# Editing an antibody against a Spirochaetales DUF5655 protein

The starting design is an antibody Fv set against a largely helical face of a DUF5655 domain-containing protein from Spirochaetales. All structures and binding changes here are computational predictions, not observations.

Target: MTLEHFFQDFPQSFSLFTAVEEALKALGPSTMKVTKSQIAYHYGKPFAYVWVPARYQRGITAPLVISIPLSYRDGTVRWKEVYQVRNHVIMHHKELWSSEDLAQTLLELLQTTYQALRKGRA

Starting design: VH: QVQLVQSGAEVKKPGASVKVSCKASGYTFTYAYMHWVRQAPGQGLEWIGYIYPKYGIAYYNQKFKNRVTMTRDTSTSTAYMELSRLRSEDTAVYYCARSQIPIAKVSDAMDIWGQGTTLTVSS VL: DIQMTQSPSSLSASVGDRVTITCKASQSVRIDGRNRLNWYQQKPGKAPKLLIYAASKLASGVPSRFSGSGSGTDFTLTISPVQAEDFATYYCQQYVSTTWTFGAGTKLELK

Computed backbone of the complex, before any changes:
């Protein structure tokens, strides 16, 4: 699926996505995969997902959610939801209403998790 | 210096098409939005749409959706707007304008404008 | 979509005056605590120039005699004191809906 199809009816979500993408690219090299339900960023394995809650939820929703798979529960970021999806994978969901929700604590977490992936591949 | 330079004036007959170009310089073309805005003689500003050049993804004002196509050439840092099935009401000055992505401080505002391209549609 | 109503459509002022221009949106343009409202200046024969973004923030190189205020649906551009180079047409613009819309403009003329 193309980014164009993914964001076809969601221009506000696409606008915010361009800021999220720049923040994720600042971490270092990665592969972006676009599926019907989400955009996944990989460095060997997935480290961040971006999706549009309005596709699945009625009413007023954030333009985007970023979801981060961790092996532990993070307490440094104010998450909307945190729940275990399978053994050793705990999904952390944060609503993004604007680029200001790319807060320093979230960016530091992403940097730490990305660097851990990088060390594991060296 | 950030600069947008547009193609020259056009004279067209009703029913024809026009393609206006906008060449960007002084910034990373693929990391900003390019808008198109028109102004009929003696009238206000009317937003036509924008394109994100990195992916070539465009969003259009519904008024123009079936007649306008926005494209770009990233190798020449040039955006294009094509308007088809021209009418006399399409006589206007057409501007391209840049807005920066939301991570920038001045985001979602048309902070740099081209000089304008005059289109005259007459029989 | 969101209509933008500017008033007055024109006004006359002298150098040194304080002027205010208003802009009303048909729906709130405040999303996530940010007012998605810009102001532009246009002189005859020239492209528009960004003055104010996010309702109240000055664009680069814009003198402090320009200020923007308001929230939600009601916005004001203030010029004080008016200078000779400020005689122009001013447009407000929203970017909340999928169609970005401008007000009809307010022409500021020398008295």
């Amino acid at each position: 699926m193309t980014l164009e199809h993914f964001f076809q009816d969601f221009p506000q979500s696409f606008s915010l996505f361009t800021a999220v993408e720049e923040a994720l690219k600042a971490l270092g090299p990665s592969t972006m995969k676009v599926t019907k339900s989400q955009i996944a960023y990989h460095y060997g394995k997935p480290f961040a997902y971006v999706w549009v809650p309005a596709r699945y939820q009625r009413g007023i929703t954030a333009p985007l959610v970023i979801s981060i798979p961790l092996s532990y529960r993070d307490g440094t970021v104010r998450w909307k939801e945190v729940y275990q999806v399978r053994n050793h994978v705990i999904m952390h969901h944060k609503e993004l209403w604007s680029s200001e929700d790319l807060a320093q604590t979230l960016l530091e977490l992403l940097q730490t998790t990305y660097q851990a992936l990088r060390k594991g591949r060296a | 210096q950030v600069q947008l330079v547009q193609s020259g004036a056009e004279v067209k007959k009703p029913g024809a098409s026009v393609k206006v170009s906008c060449k960007a310089s002084g910034y990373t073309f693929t990391y900003a939005y390019m808008h198109w805005v028109r102004q009929a003689p003696g009238q206000g500003l009317e937003w036509i749409g924008y394109i994100y050049p990195k992916y070539g993804i465009a969003y259009y004002n519904q008024k123009f959706k079936n007649r306008v196509t926005m494209t770009r050439d990233t190798s020449t840092s040039t955006a294009y707007m094509e308007l088809s099935r021209l009418r006399s009401e399409d006589t206007a000055v057409y501007y391209c304008a840049r807005s920066q992505i939301p991570i920038a401080k001045v985001s979602d505002a048309m902070d740099i404008w081209g000089q304008g391209t005059t289109l005259t549609v007459s029989s | 979509d969101i209509q933008m109503t500017q008033s007055p459509s024109s006004l006359s002022a002298s150098v040194g005056d304080r002027v205010t221009i208003t802009c009303k949106a048909s729906q709130s343009v405040r999303i996530d605590g940010r007012n998605r409202l810009n102001w532009y200046q246009q002189k005859p024969g020239k492209a528009p120039k960004l003055l104010i973004y996010a309702a109240s923030k000055l664009a680069s190189g814009v003198p402090s005699r320009f200020s923007g205020s308001g929230s939600g649906t009601d916005f004001t551009l203030t010029i004080s004191p008016v200078q000779a180079e400020d005689f122009a047409t001013y447009y407000c613009q929203q970017y909340v809906s999928t169609t970005w819309t401008f007000g009809a403009g307010t022409k500021l003329e020398l008295k």

Numbering runs sequentially along each chain. Heavy-chain Tyr52, Tyr55, Ile57 and Tyr59 surround target Phe14, while CDR-H3 reaches target Ala19, Glu22 and Ser99. The light chain meets target Pro11, Gln12 and Trp97. Each variant is made from, and compared with, the reference: the best design so far.

## Light-chain arginine 34 to tyrosine and serine 97 to leucine

What happens when two marginal contacts become more hydrophobic?

Prediction: The variant ranks far worse. Arg34 grazes target Glu100 in the reference, and Ser97 grazes target Gln12. Those polar neighbours may disfavor the replacements, but the variant cannot be placed reliably.

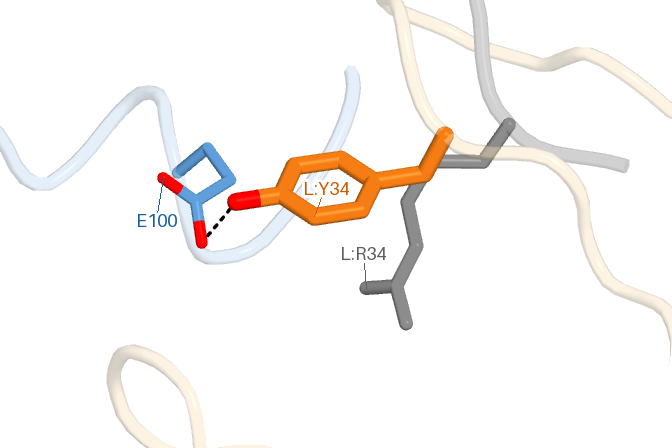
Light-chain arginine 34 to tyrosine near target Glu100, with the old side chain gray, the new one orange and target residues blue. Only one of the repeated predictions is pictured each time, with dashes for its possible hydrogen bonds; the description keeps to bonds found in a majority of the models.

## Heavy-chain tyrosine 55 to valine and isoleucine 101 to valine

How do two smaller side chains fare?

Prediction: Predicted binding is greatly reduced. Tyr55 contacts target Leu3 and Phe14 and hydrogen-bonds to Glu21; Ile101 rests on target Thr18 and Glu22. Valines may fall short, though no dependable pose shows this.

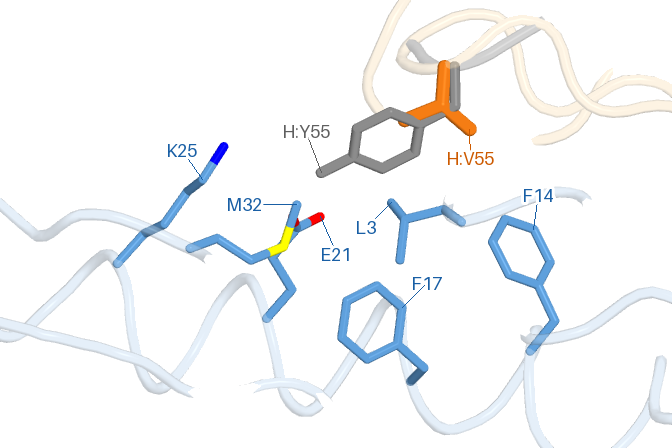
Heavy-chain tyrosine 55 to valine, overlaid on the reference pose near target Leu3, Phe14 and Glu21.

## Heavy-chain tyrosine 33 to phenylalanine and valine 106 to leucine

What follows from removing a hydroxyl and lengthening a loop residue?

Prediction: This variant ranks far better and becomes the reference. Tyr33 hydrogen-bonds to target Ser15 and Thr18, whereas Phe33 simply lies against them. Those bonds may not repay the cost of stripping water from the hydroxyl. Position 106 makes no steady contact either way, but its contribution cannot be excluded.

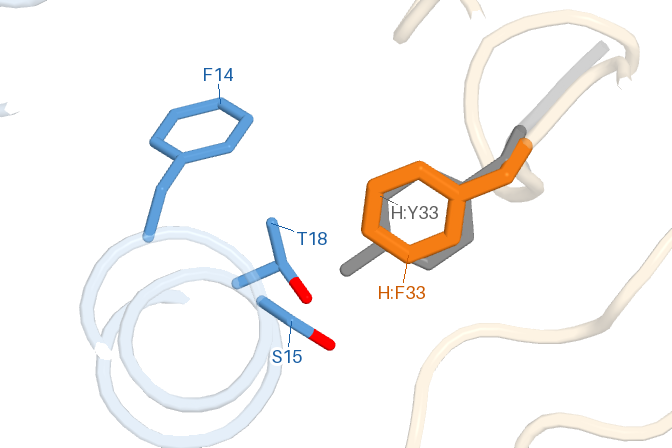
Heavy-chain tyrosine 33 to phenylalanine beside target Phe14, Ser15 and Thr18.

## Heavy-chain phenylalanine 33 to tyrosine and alanine 104 to leucine

What if the hydroxyl returns alongside a bulkier CDR-H3?

Prediction: The pair strongly underperforms in silico. In the reference, Phe33 meets target Ser15 and Thr18, and Ala104's backbone hydrogen-bonds to target Ser99. Leucine could crowd that approach, but the new pose is uncertain and either edit could be responsible.

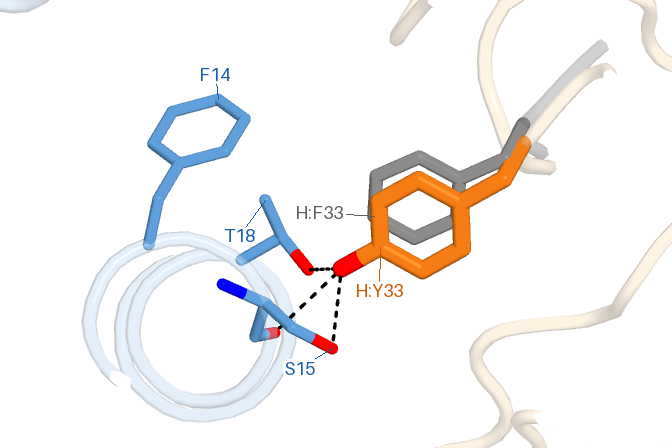
Heavy-chain phenylalanine 33 to tyrosine beside target Phe14, Ser15 and Thr18.

## Heavy-chain phenylalanine 33 to lysine and light-chain arginine 34 to tyrosine

Can a ring and a positive charge trade sites?

Prediction: The result ranks far worse. The edits remove the ring against target Ser15 and Thr18, and the salt bridge Arg34 now makes with target Glu100. Both losses may matter; the new contacts are unresolved.

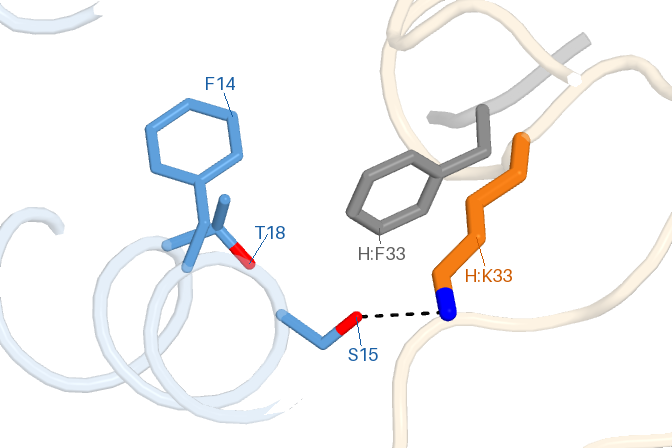
Heavy-chain phenylalanine 33 to lysine beside target Phe14, Ser15 and Thr18.

## Heavy-chain tyrosine 52 to lysine and light-chain aspartate 32 to tyrosine

How do the target's aromatic residues take to new neighbours?

Prediction: Predicted binding is sharply reduced. Tyr52 covers target Phe14 and Thr18, while Asp32 touches target Trp97 near the like-charged Asp101. No reliable pose emerges, but losing the ring at 52 may outweigh any relief of repulsion.

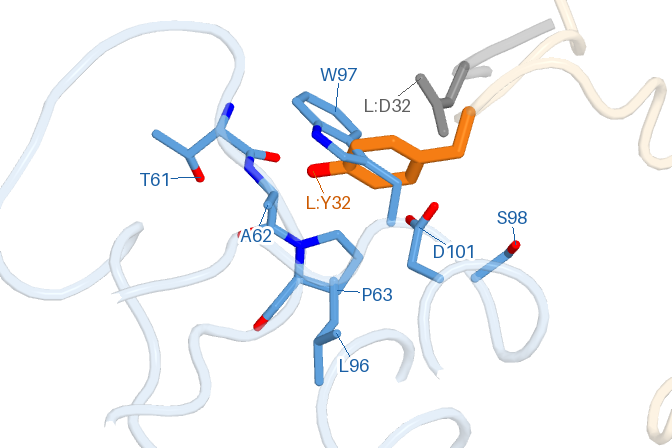
Light-chain aspartate 32 to tyrosine, overlaid on the reference pose near target Trp97 and Asp101.

## Heavy-chain phenylalanine 33 to leucine and isoleucine 57 to arginine

What do a branched side chain and an added charge bring?

Prediction: They rank far worse. Phe33 sits on target Ser15 and Thr18, and Ile57 on target Leu3, Glu4 and Phe14. Leucine lacks the flat face and arginine may suit the partly hydrophobic patch poorly, though the variant's placement is uncertain.

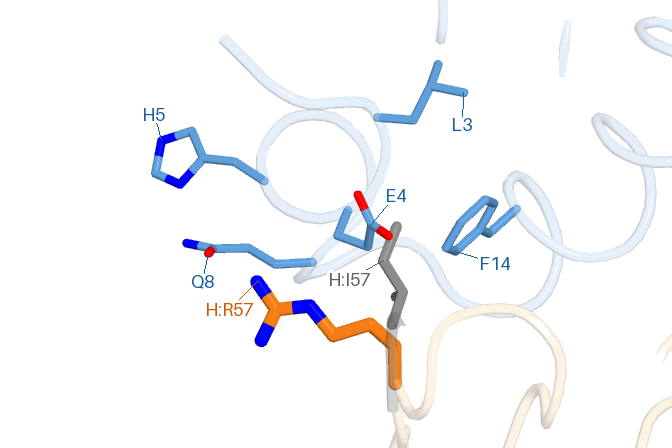
Heavy-chain isoleucine 57 to arginine near target Leu3, Glu4 and Phe14.

## Heavy-chain isoleucine 57 to threonine and tyrosine 59 to leucine

How does CDR-H2 respond to trimming?

Prediction: The variant underperforms in silico by a wide margin. Thr57 keeps target Glu4 and Phe14 but loses Leu3. Leu59 touches more residues than tyrosine but lacks its hydrogen bond to target Phe7's backbone. Heavy-chain Tyr55 also leaves target Phe14, and new hydrogen bonds elsewhere apparently fail to compensate.

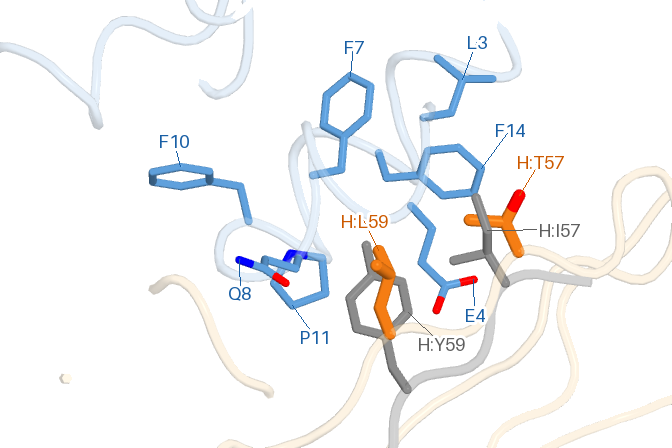
Heavy-chain isoleucine 57 to threonine and tyrosine 59 to leucine near target Leu3, Phe7 and Phe14.

## Heavy-chain alanine 104 to glycine and light-chain aspartate 32 to lysine

What comes of dropping a methyl and reversing a charge?

Prediction: Predicted binding is improved, and both edits carry forward. Lys32 keeps the contact with target Trp97 and removes the like-charge pairing with target Asp101, plausibly easing repulsion. Gly104 retains the backbone hydrogen bond to target Ser99 and may also contribute.

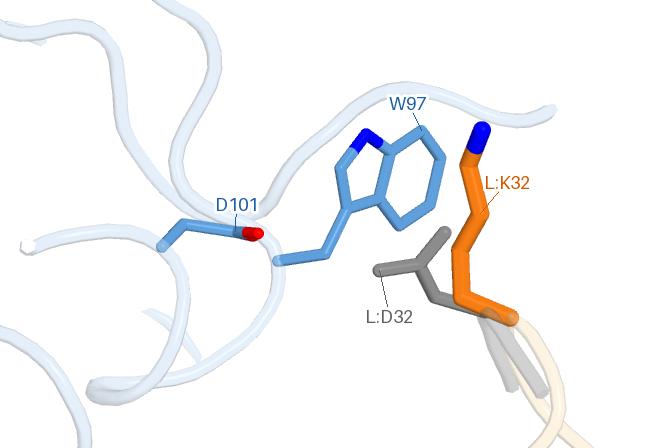
Light-chain aspartate 32 to lysine near target Trp97 and Asp101.

## Heavy-chain isoleucine 103 to valine and light-chain threonine 99 to proline

Do a shorter side chain and a stiffer backbone matter?

Prediction: Predicted binding is essentially unchanged, so the reference stays. Val103 keeps target Ala19 but loses Glu22, suggesting that contact is dispensable. Neither residue at light-chain 99 steadily touches the target.

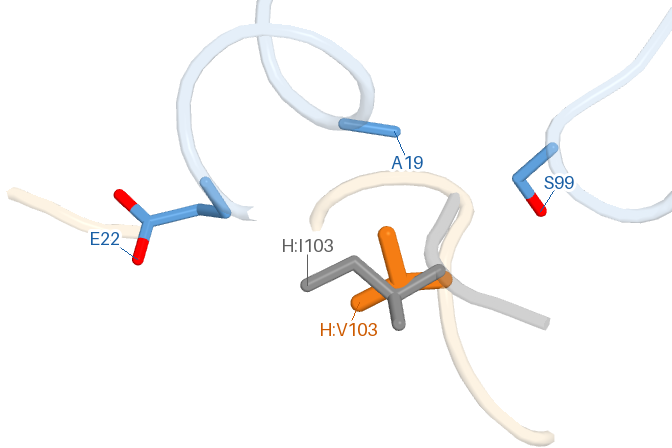
Heavy-chain isoleucine 103 to valine near target Ala19, Glu22 and Ser99.

## Heavy-chain phenylalanine 33 to serine and tyrosine 50 to methionine

What is the effect of replacing two rings?

Prediction: This design ranks far worse. Phe33 now spans target Phe14, Ser15 and Thr18, while Tyr50 only brushes target Pro11 and Ser15. Serine probably leaves a gap, but there is no trustworthy pose to check.

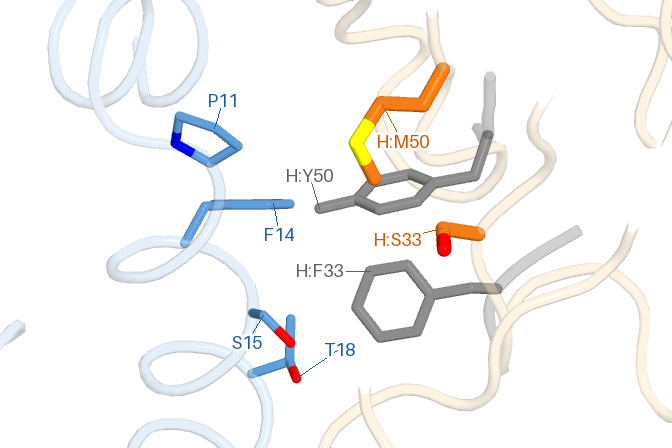
Heavy-chain phenylalanine 33 to serine and tyrosine 50 to methionine near target Pro11, Phe14, Ser15 and Thr18.

## Heavy-chain glycine 104 to serine and aspartate 108 to leucine

How does CDR-H3 fare with an extra hydroxyl and one less charge?

Prediction: The variant ranks worse. Ser104 preserves the backbone bond to target Ser99, and Leu108 settles against target Ser15, which aspartate scarcely reaches. These contacts do not explain the decline.

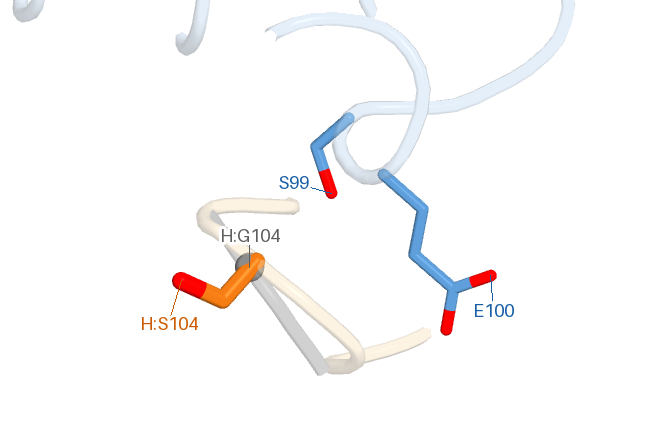
Heavy-chain glycine 104 to serine beside target Ser99 and Glu100.

## Heavy-chain tyrosine 55 to asparagine and light-chain threonine 98 to valine

Can an amide replace a ring, and a methyl a hydroxyl?

Prediction: Predicted binding is reduced. Asn55 only skims target Leu3 and Phe14 and loses the hydrogen bond to Glu21, while heavy-chain Lys54 shifts its salt bridge from target Glu21 to Glu22. Val98 keeps target Pro11, making position 55 the likelier cause.

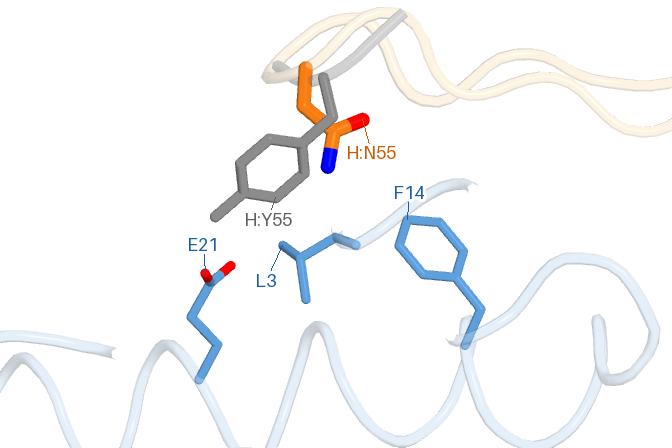
Heavy-chain tyrosine 55 to asparagine near target Leu3, Phe14 and Glu21.

## Heavy-chain tyrosine 50 to arginine and isoleucine 101 to arginine

What do two arginines do here?

Prediction: They outperform the reference in silico and are both kept. Where tyrosine makes glancing contact, Arg50 hydrogen-bonds to target Ser15 and Pro11's backbone. Arg101 keeps isoleucine's contact with target Thr18 and adds a salt bridge to Glu22. Both long side chains seem to find suitable polar partners, though neither is tested alone.

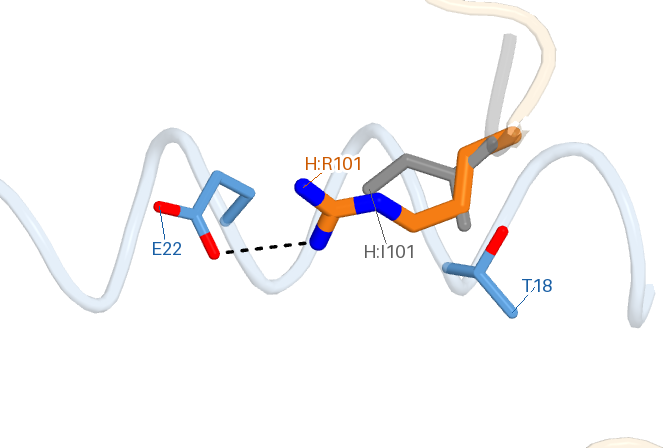
Heavy-chain isoleucine 101 to arginine beside target Thr18 and Glu22.

## Heavy-chain phenylalanine 33 to isoleucine and light-chain lysine 32 to tyrosine

What if one chain gives up a ring and the other acquires one?

Prediction: The combination ranks far worse. Ile33 loses phenylalanine's contacts with target Phe14 and Ser15, and heavy-chain Arg50 loses its bond to target Pro11. Tyr32 still meets target Trp97, so disruption around position 33 seems likelier to matter, although the lost charge could too.

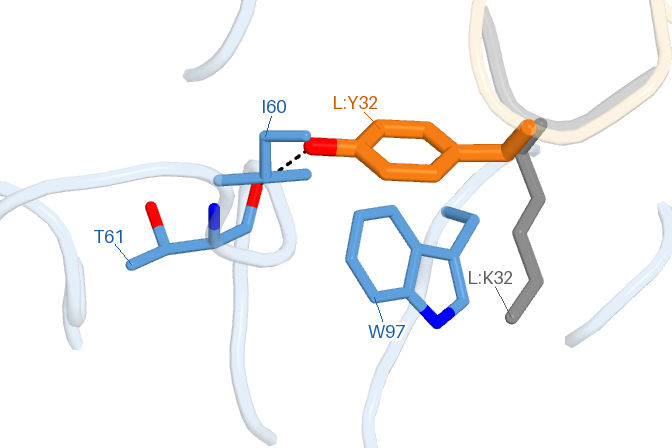
Light-chain lysine 32 to tyrosine near target Ile60, Thr61 and Trp97.

## The final design and what the target wants

The best design is the double-arginine variant: VH: QVQLVQSGAEVKKPGASVKVSCKASGYTFTYAFMHWVRQAPGQGLEWIGRIYPKYGIAYYNQKFKNRVTMTRDTSTSTAYMELSRLRSEDTAVYYCARSQRPIGKLSDAMDIWGQGTTLTVSS VL: DIQMTQSPSSLSASVGDRVTITCKASQSVRIKGRNRLNWYQQKPGKAPKLLIYAASKLASGVPSRFSGSGSGTDFTLTISPVQAEDFATYYCQQYVSTTWTFGAGTKLELK

It carries heavy-chain Phe33, Arg50, Arg101, Gly104 and Leu106, plus light-chain Lys32. It ranks far better than the start, with a confidently predicted interface.

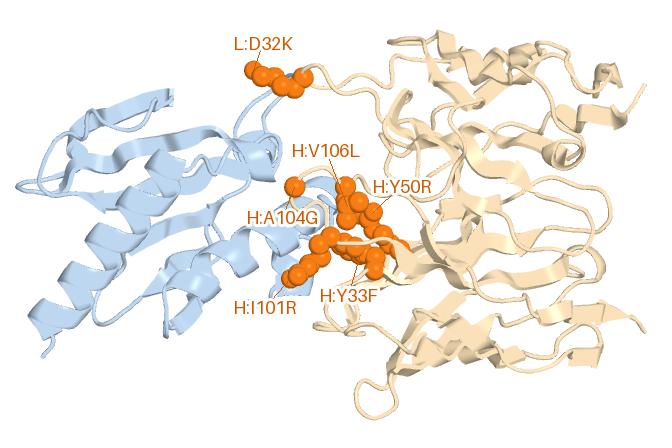
The final complex, with the target pale blue, the binder pale orange and side chains differing from the start as orange spheres.

The predictions favor aromatic and hydrophobic cover around target Phe14, supplied by heavy-chain Phe33, Tyr52, Tyr55, Ile57 and Tyr59, with Arg50 donating hydrogen bonds nearby. They also favor positive charges near acidic residues: heavy-chain Lys54 and Arg101 at target Glu21 and Glu22, and light-chain Arg34 and Lys32 by target Glu100 and Asp101. Backbone hydrogen bonds complete the interface, from heavy-chain Pro102 and Gly104 to target Ser99, and from light-chain Val96 and Ser97 to target Gln12.

Because the edits come in pairs, single-position advice remains inference. On that basis, the predictions argue against replacing heavy-chain Phe33, shrinking or charging the CDR-H2 residues around target Phe14, enlarging heavy-chain 104, or putting tyrosine at light-chain 32 or 34.